# Shaping a minibinder against Streptomyces Imm1

The target is the immunity protein Imm1 from Streptomyces, or possibly one domain of it.

Target sequence: MFEIRVICDPADADRVTAALTTAFAIGDARRYPTRDGKRTRLYLAADHHPAPKDWPTPEQAYASAPSINSEIGWTACTLATAECFTELDREFYLRKAALLDRIALLDEPAGTDGDATDTAFAAAVYLLDIDQPGVICDPRAYVRQQYARLHDQ

The site is largely helical, spanning target residues I68 to T81 and F92 to L106, along with D115 to T119 and a loop around F85. A 69-residue minibinder meets it mainly through its own helices 1 and 3.

Starting binder: MYREYLIIIKFIDFFIEFFSGSGDFSKEFFEESKFILYELLKNEDDEELRDAILSLIKFLEKFQEYHFK

Here is the predicted structure of the unmutated complex.
């Protein structure tokens, strides 16, 4: 199972959902406003056809990552030293989303609730909203891809 | 158990909303938030996590001064 994300005008939401239902086995659809409230986010549960091949595993994506504790420290320090009422940059949100993905990956084998998973998913979706890459993908897989590219430089 | 990680991250997420300038925050909110962060600090042995918690306390005090003059 996978989730399809669409950002569109509210007037288009039903037509987009109908078209996607033709192409995929669509389960529950969820709608949220964008941060500015002018558009709608659609999140559609869907059955998957063959996955793309350029998505690194968590082990590949995070092989060179600093420790989780170090990344928590960086995230907190970056927030504490930034000027108030300025936007945090893309790197901040990418590293925060990757950090949350790593915490969720540690929790999921033994976890009894979905809080870590939900938090990681929300952060991944936020990165997708920033980037608007124009592809249908698992948000957490997208974070892993983008994080791996950050460290290839 | 990664519950402490999630508590710290949820404070970061909440403080990002302060960063945007949204929300109306009472004096009680700032005191309760500081209390929680100090309790986390009291029970934390990892130096990097301690530094993260201290950074959040510093941010909260700075924002409280800004918010109330």

Every structure and outcome here is computed, and none has been checked by experiment. Each variant is built on and compared with the reference, the best design up to that point. Substitutions are always in the binder.

## The target's loop and neighboring helices

Q: What does G to Q at position 21, in the loop after helix 1, do?

A: Predicted binding is about the same, so the starting design remains the reference. Glycine only grazes target F85, and glutamine finds no lasting partner.

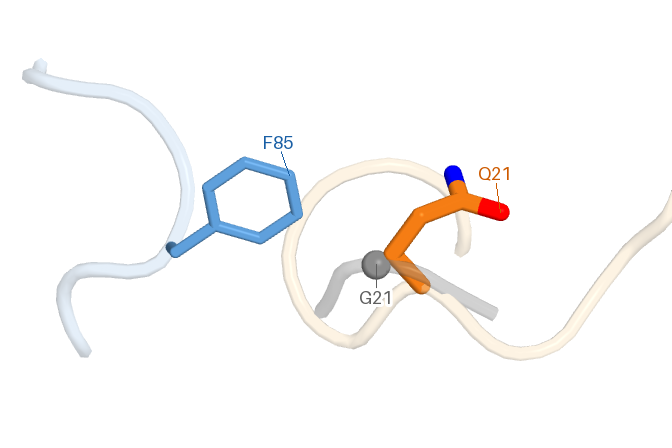
G to Q at position 21 near target F85, with the old side chain gray, the new one orange and target residues blue. Here and below, any dashes link polar atoms that lie close in one sampled model; the text counts only contacts that most of the models share.

Q: How does F to R at position 59, in helix 3, fare?

A: It is predicted to weaken binding and is dropped. Phenylalanine rests against target L79 and A80. Arginine keeps the A80 contact and hydrogen bonds to the backbone of target L79 and A82, but this apparently cannot replace a ring covering nonpolar surface.

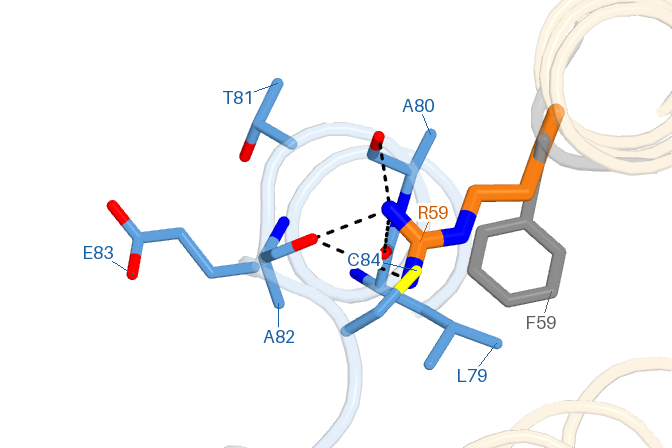
F to R at position 59, beside target L79 through C84.

Q: What about I to M at position 9, in helix 1?

A: The calculation favors it, and this variant becomes the reference. Isoleucine touches target L100, while methionine reaches L99 as well. The longer, unbranched side chain probably fits this hydrophobic patch more fully. Binder L6 also gains contact with target T119.

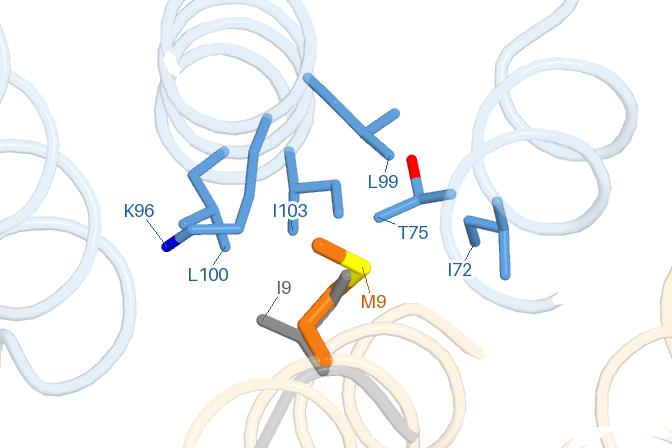
I to M at position 9, among target I72, T75, K96, L99, L100 and I103.

## Around target N69, I72 and A76

Q: What happens with L to D at position 49, in helix 3?

A: It is strongly disfavored by the calculation. Leucine lies against target N69 and I72, whereas the aspartate variant cannot be placed reliably on the target. Putting a charge against I72 is likely to be costly.

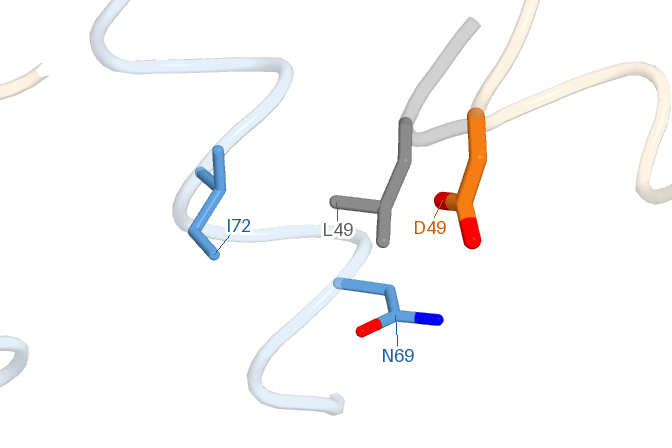
L to D at position 49, overlaid on the earlier design's pose, with target N69 and I72.

Q: How do Y to L at position 2, in helix 1, and D to L at loop position 46 fare together?

A: Predicted binding hardly moves, and the reference stays. Position 2 shifts from target L106 to I103 and D107. Position 46 loses its hydrogen bond to target N69, but binder E48 forms one, which may compensate.

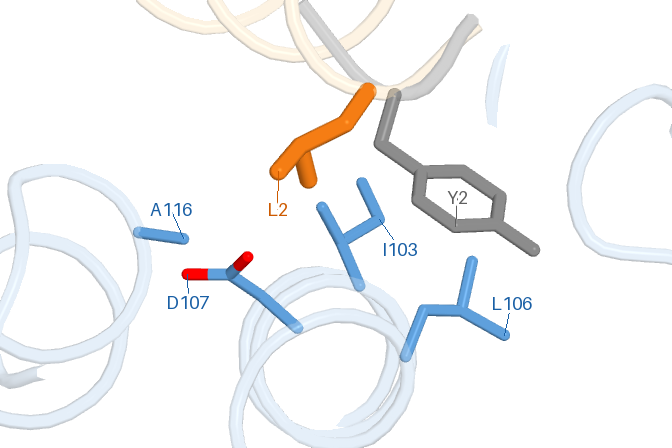
Y to L at position 2, near target I103, L106, D107 and A116.

Q: And K to F at position 10 with I to F at position 12, both in helix 1?

A: The pair is predicted to diminish binding sharply, leaving no dependable model of the complex. In the reference, K10 forms a salt bridge with target D115, and I12 nestles against target T75 and A76. Either the lost charge or a ring crowding that helix could be responsible.

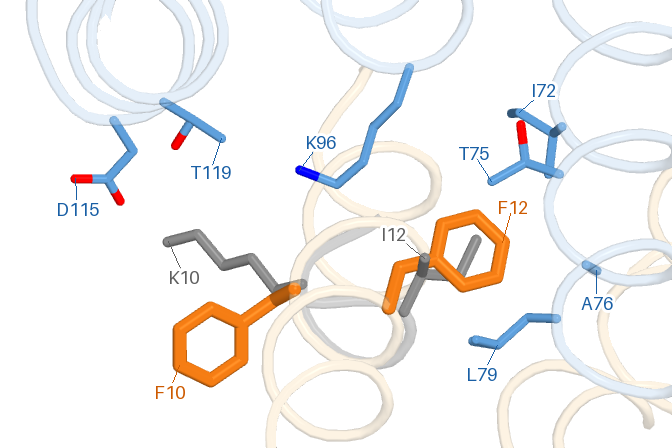
K to F at position 10 and I to F at position 12, with target I72, T75, A76, L79, K96, D115 and T119.

Q: What comes of D to K at position 13, in helix 1, plus S to K at position 55, in helix 3?

A: The calculation disfavors the combination. Position 13 loses its salt bridge to target K96 and has no stable contact left, while position 55 moves from target A76 to C77. Repulsion between the lysines at binder 13 and target 96 is plausible, though neither substitution is tested alone.

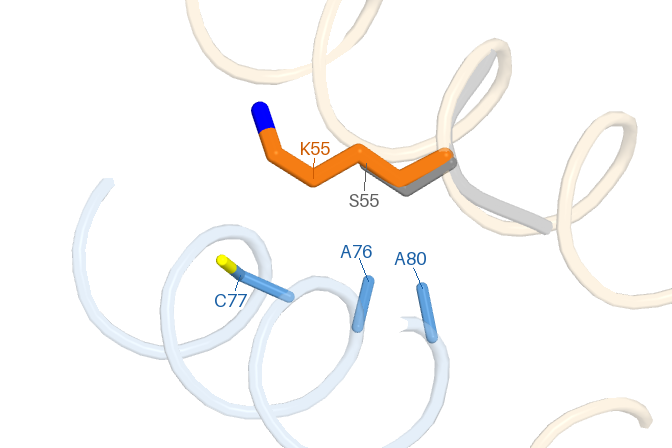
S to K at position 55, beside target A76, C77 and A80.

Q: What is the effect of A to Y at position 52, in helix 3?

A: Binding is predicted to weaken greatly. Alanine sits against target I72, and with tyrosine the binder's placement becomes uncertain. The helices probably approach too closely here to admit a ring.

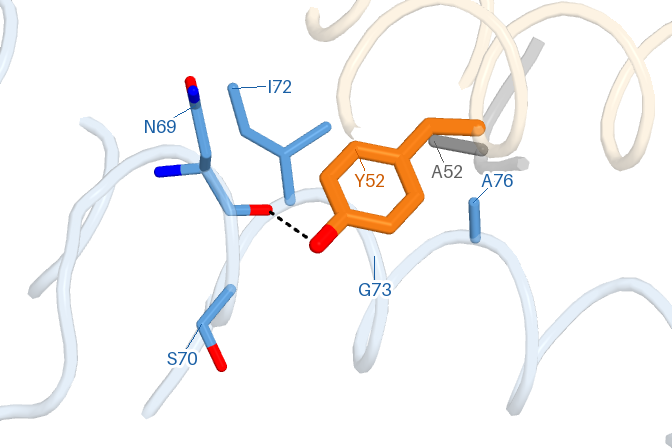
A to Y at position 52, facing target N69, S70, I72, G73 and A76.

Q: How about L to A at position 56, in helix 3?

A: The calculation heavily disfavors it. Leucine presses against target A76, which alanine scarcely reaches. New contacts elsewhere, including binder M9 with target I72, do not make up for what is probably a gap between the helices.

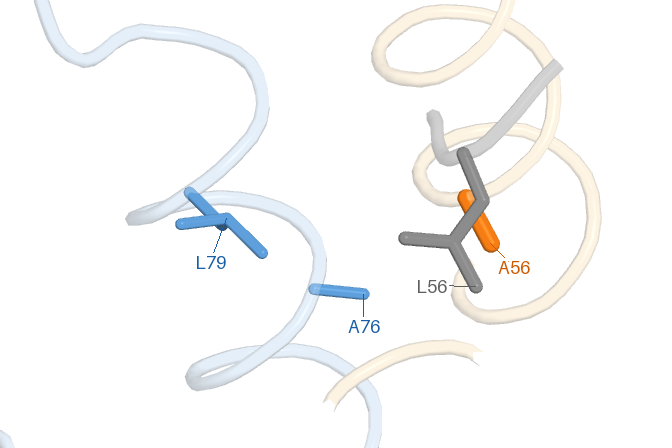
L to A at position 56, with target A76 and L79.

Q: What does L to F at position 49, in helix 3, do?

A: It is predicted to diminish binding, though less than aspartate does. Phenylalanine keeps leucine's contact with target I72 but loses N69. This suggests that shape matters here as well as hydrophobicity.

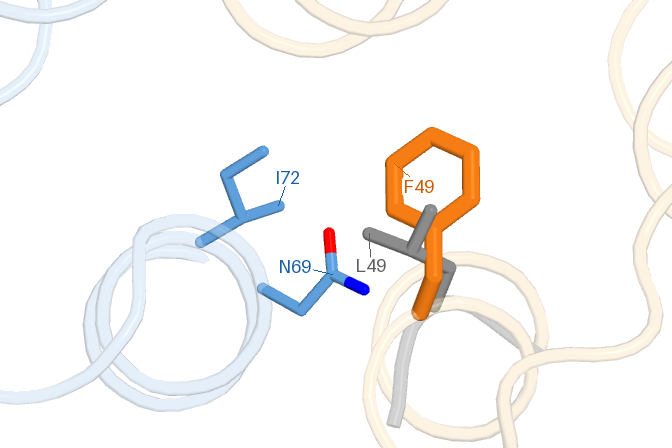
L to F at position 49, next to target N69 and I72.

## Helix 1 and the flanks of helix 3

Q: What follows from F to V at position 19, near the end of helix 1?

A: Predicted binding is essentially unchanged, so the reference stands. Phenylalanine spreads across target L79, A82, E83, C84 and T86. Valine retains L79, and its backbone hydrogen bonds to that of target F85 and T86, perhaps offsetting the lost surface.

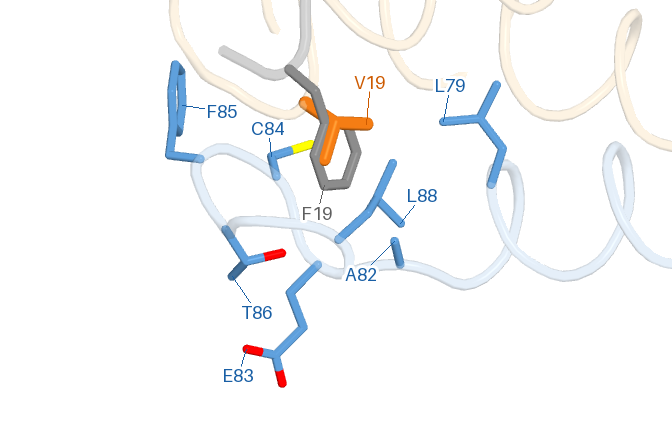
F to V at position 19, with target L79, A82 through T86, and L88.

Q: And F to L at both positions 15 and 19, in helix 1?

A: The calculation shows no real preference, and neither substitution is kept. Position 15 still touches target L79. Leucine at 19 meets target A82, C84 and L88, with a backbone hydrogen bond to F85. Neither ring appears essential.

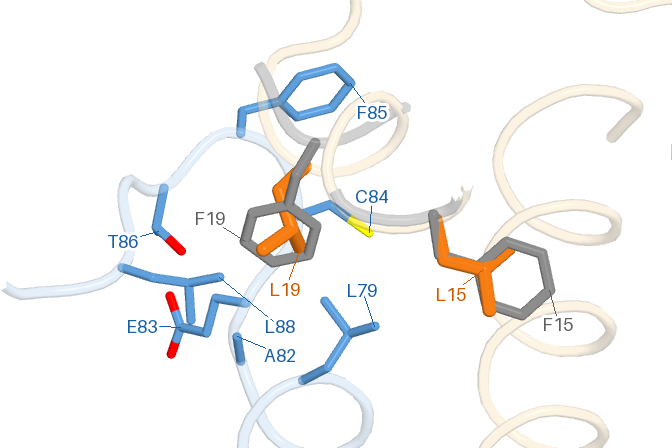
F to L at positions 15 and 19, with target L79, A82 through T86, and L88.

Q: How does D to L at loop position 46 fare with L to I at position 56, in helix 3?

A: Together they are predicted to weaken binding. Binder E48 again takes over the hydrogen bond to target N69, and isoleucine still touches target A76. Since leucine at 46 is tolerated in an earlier pairing, suspicion falls on isoleucine, whose branching near the backbone may fit poorly.

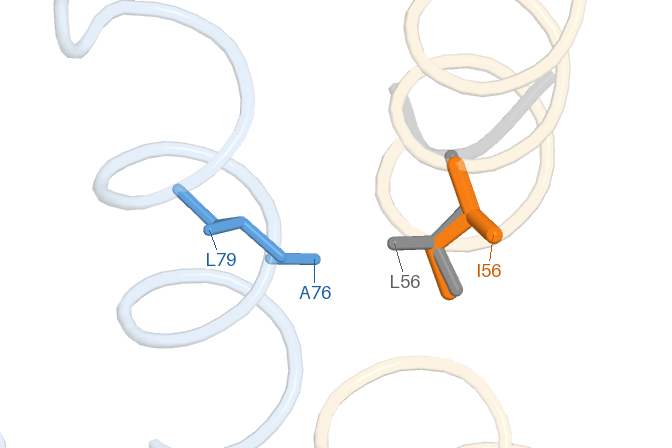
L to I at position 56, with target A76 and L79.

Q: What happens with K to W at position 10, in helix 1?

A: Predicted binding holds level, and the reference is retained. The salt bridge to target D115 disappears, and tryptophan makes no consistent contact. That bridge therefore looks dispensable, which points toward position 12 as the trouble in the variant with phenylalanine at 10 and 12.

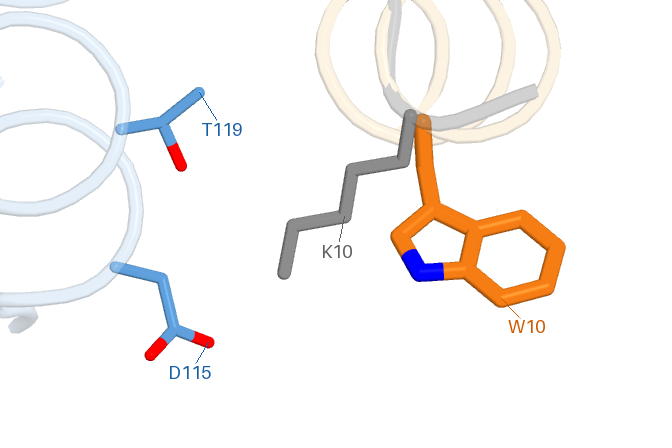
K to W at position 10, near target D115 and T119.

Q: What about F to S at position 19, in helix 1?

A: The calculation rates it about equal, and it is not adopted. Serine gives up the ring's contacts, leaving a backbone hydrogen bond to target F85, which binder F63 now also touches. As with valine and leucine, the side chain seems to matter little.

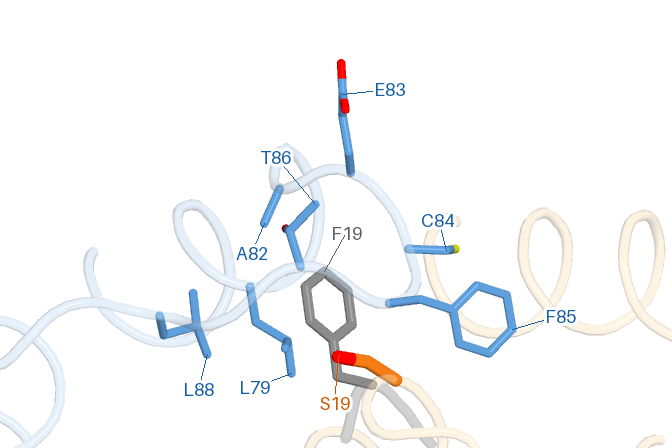
F to S at position 19, with target L79, A82 through T86, and L88.

## The two ends of the interface

Q: What comes of D to S at loop position 46 with L to K at position 49, in helix 3?

A: A large loss of binding is predicted. Serine preserves the hydrogen bond to target N69, while lysine touches N69 but loses I72. Given the aspartate result, a charge replacing L49 is the likelier cause.

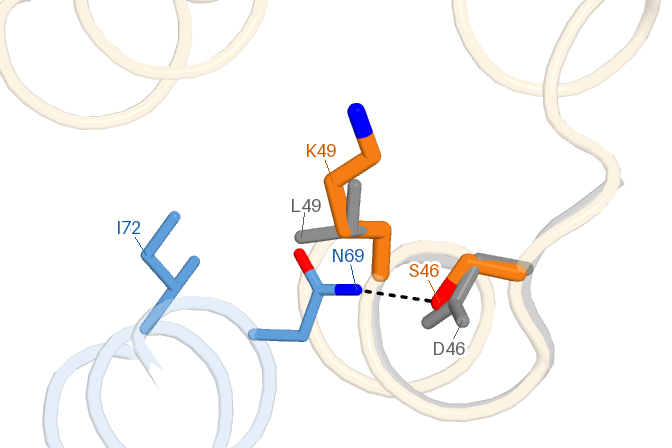
D to S at position 46 and L to K at position 49, with target N69 and I72.

Q: How do Y to Q at position 5, in helix 1, and F to Y at position 59, in helix 3, fare?

A: The pair is predicted to boost binding and becomes the reference. Glutamine keeps tyrosine's hydrogen bond to target N69 and its contact with I72, while giving up I68 and I103. Tyrosine at 59 covers target L79 and A80, where the outgoing phenylalanine touches only A80. Binder M9 also gains target I72, and binder I16 gains target L88. The helices may settle more snugly, but neither substitution can be credited alone.

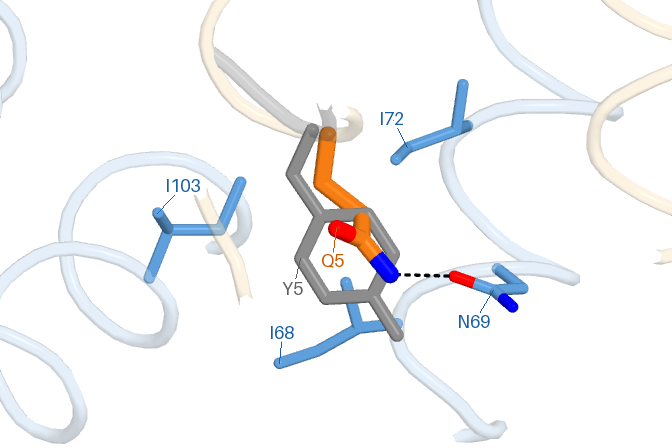
Y to Q at position 5, with target I68, N69, I72 and I103.

Q: What does Y to A at position 66, in helix 3, do?

A: It makes little difference to predicted binding, and tyrosine stays. The ring leans on target F85, whereas alanine only brushes C84 and F85, so this outer contact seems to contribute little.

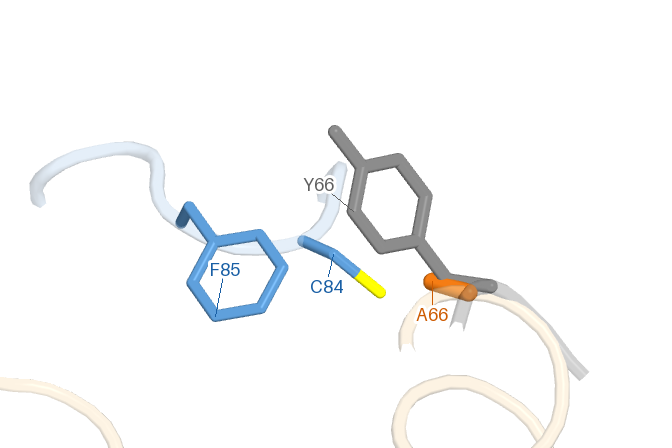
Y to A at position 66, beside target C84 and F85.

## What this target wants

The best design carries Y to Q at position 5, I to M at position 9 and F to Y at position 59. The calculation strongly favors it over the start, and its interface is modelled with confidence.

Final binder: MYREQLIIMKFIDFFIEFFSGSGDFSKEFFEESKFILYELLKNEDDEELRDAILSLIKYLEKFQEYHFK

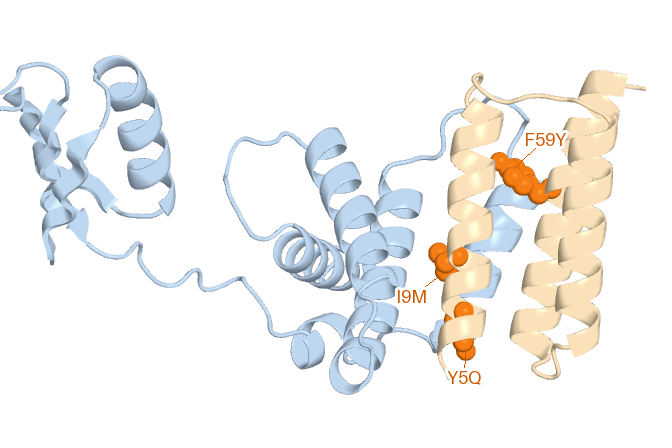
The final complex, with the target pale blue, the binder pale orange and side chains that differ from the start as orange spheres.

The predictions favor a closely fitted nonpolar strip along target I72, A76, L79 and A80. On the binder, that means leucine at 49 and 56, a small residue at 52 and an aromatic ring at 59. Methionine at 9 suits the patch at target L99 and L100. With less certainty, since they change only in pairs, the predictions support isoleucine at 12, aspartate at 13 opposite target K96, and glutamine at 5, hydrogen bonded to target N69, alongside tyrosine at 59.

Binder positions 10, 19, 21 and 66 tolerate the substitutions tried, as do 2, 15 and 46 in certain pairings. The changes to avoid, by these predictions, are a charge or a ring at 49, bulk at 52 and probably 12, shrinking 56, and arginine at 59.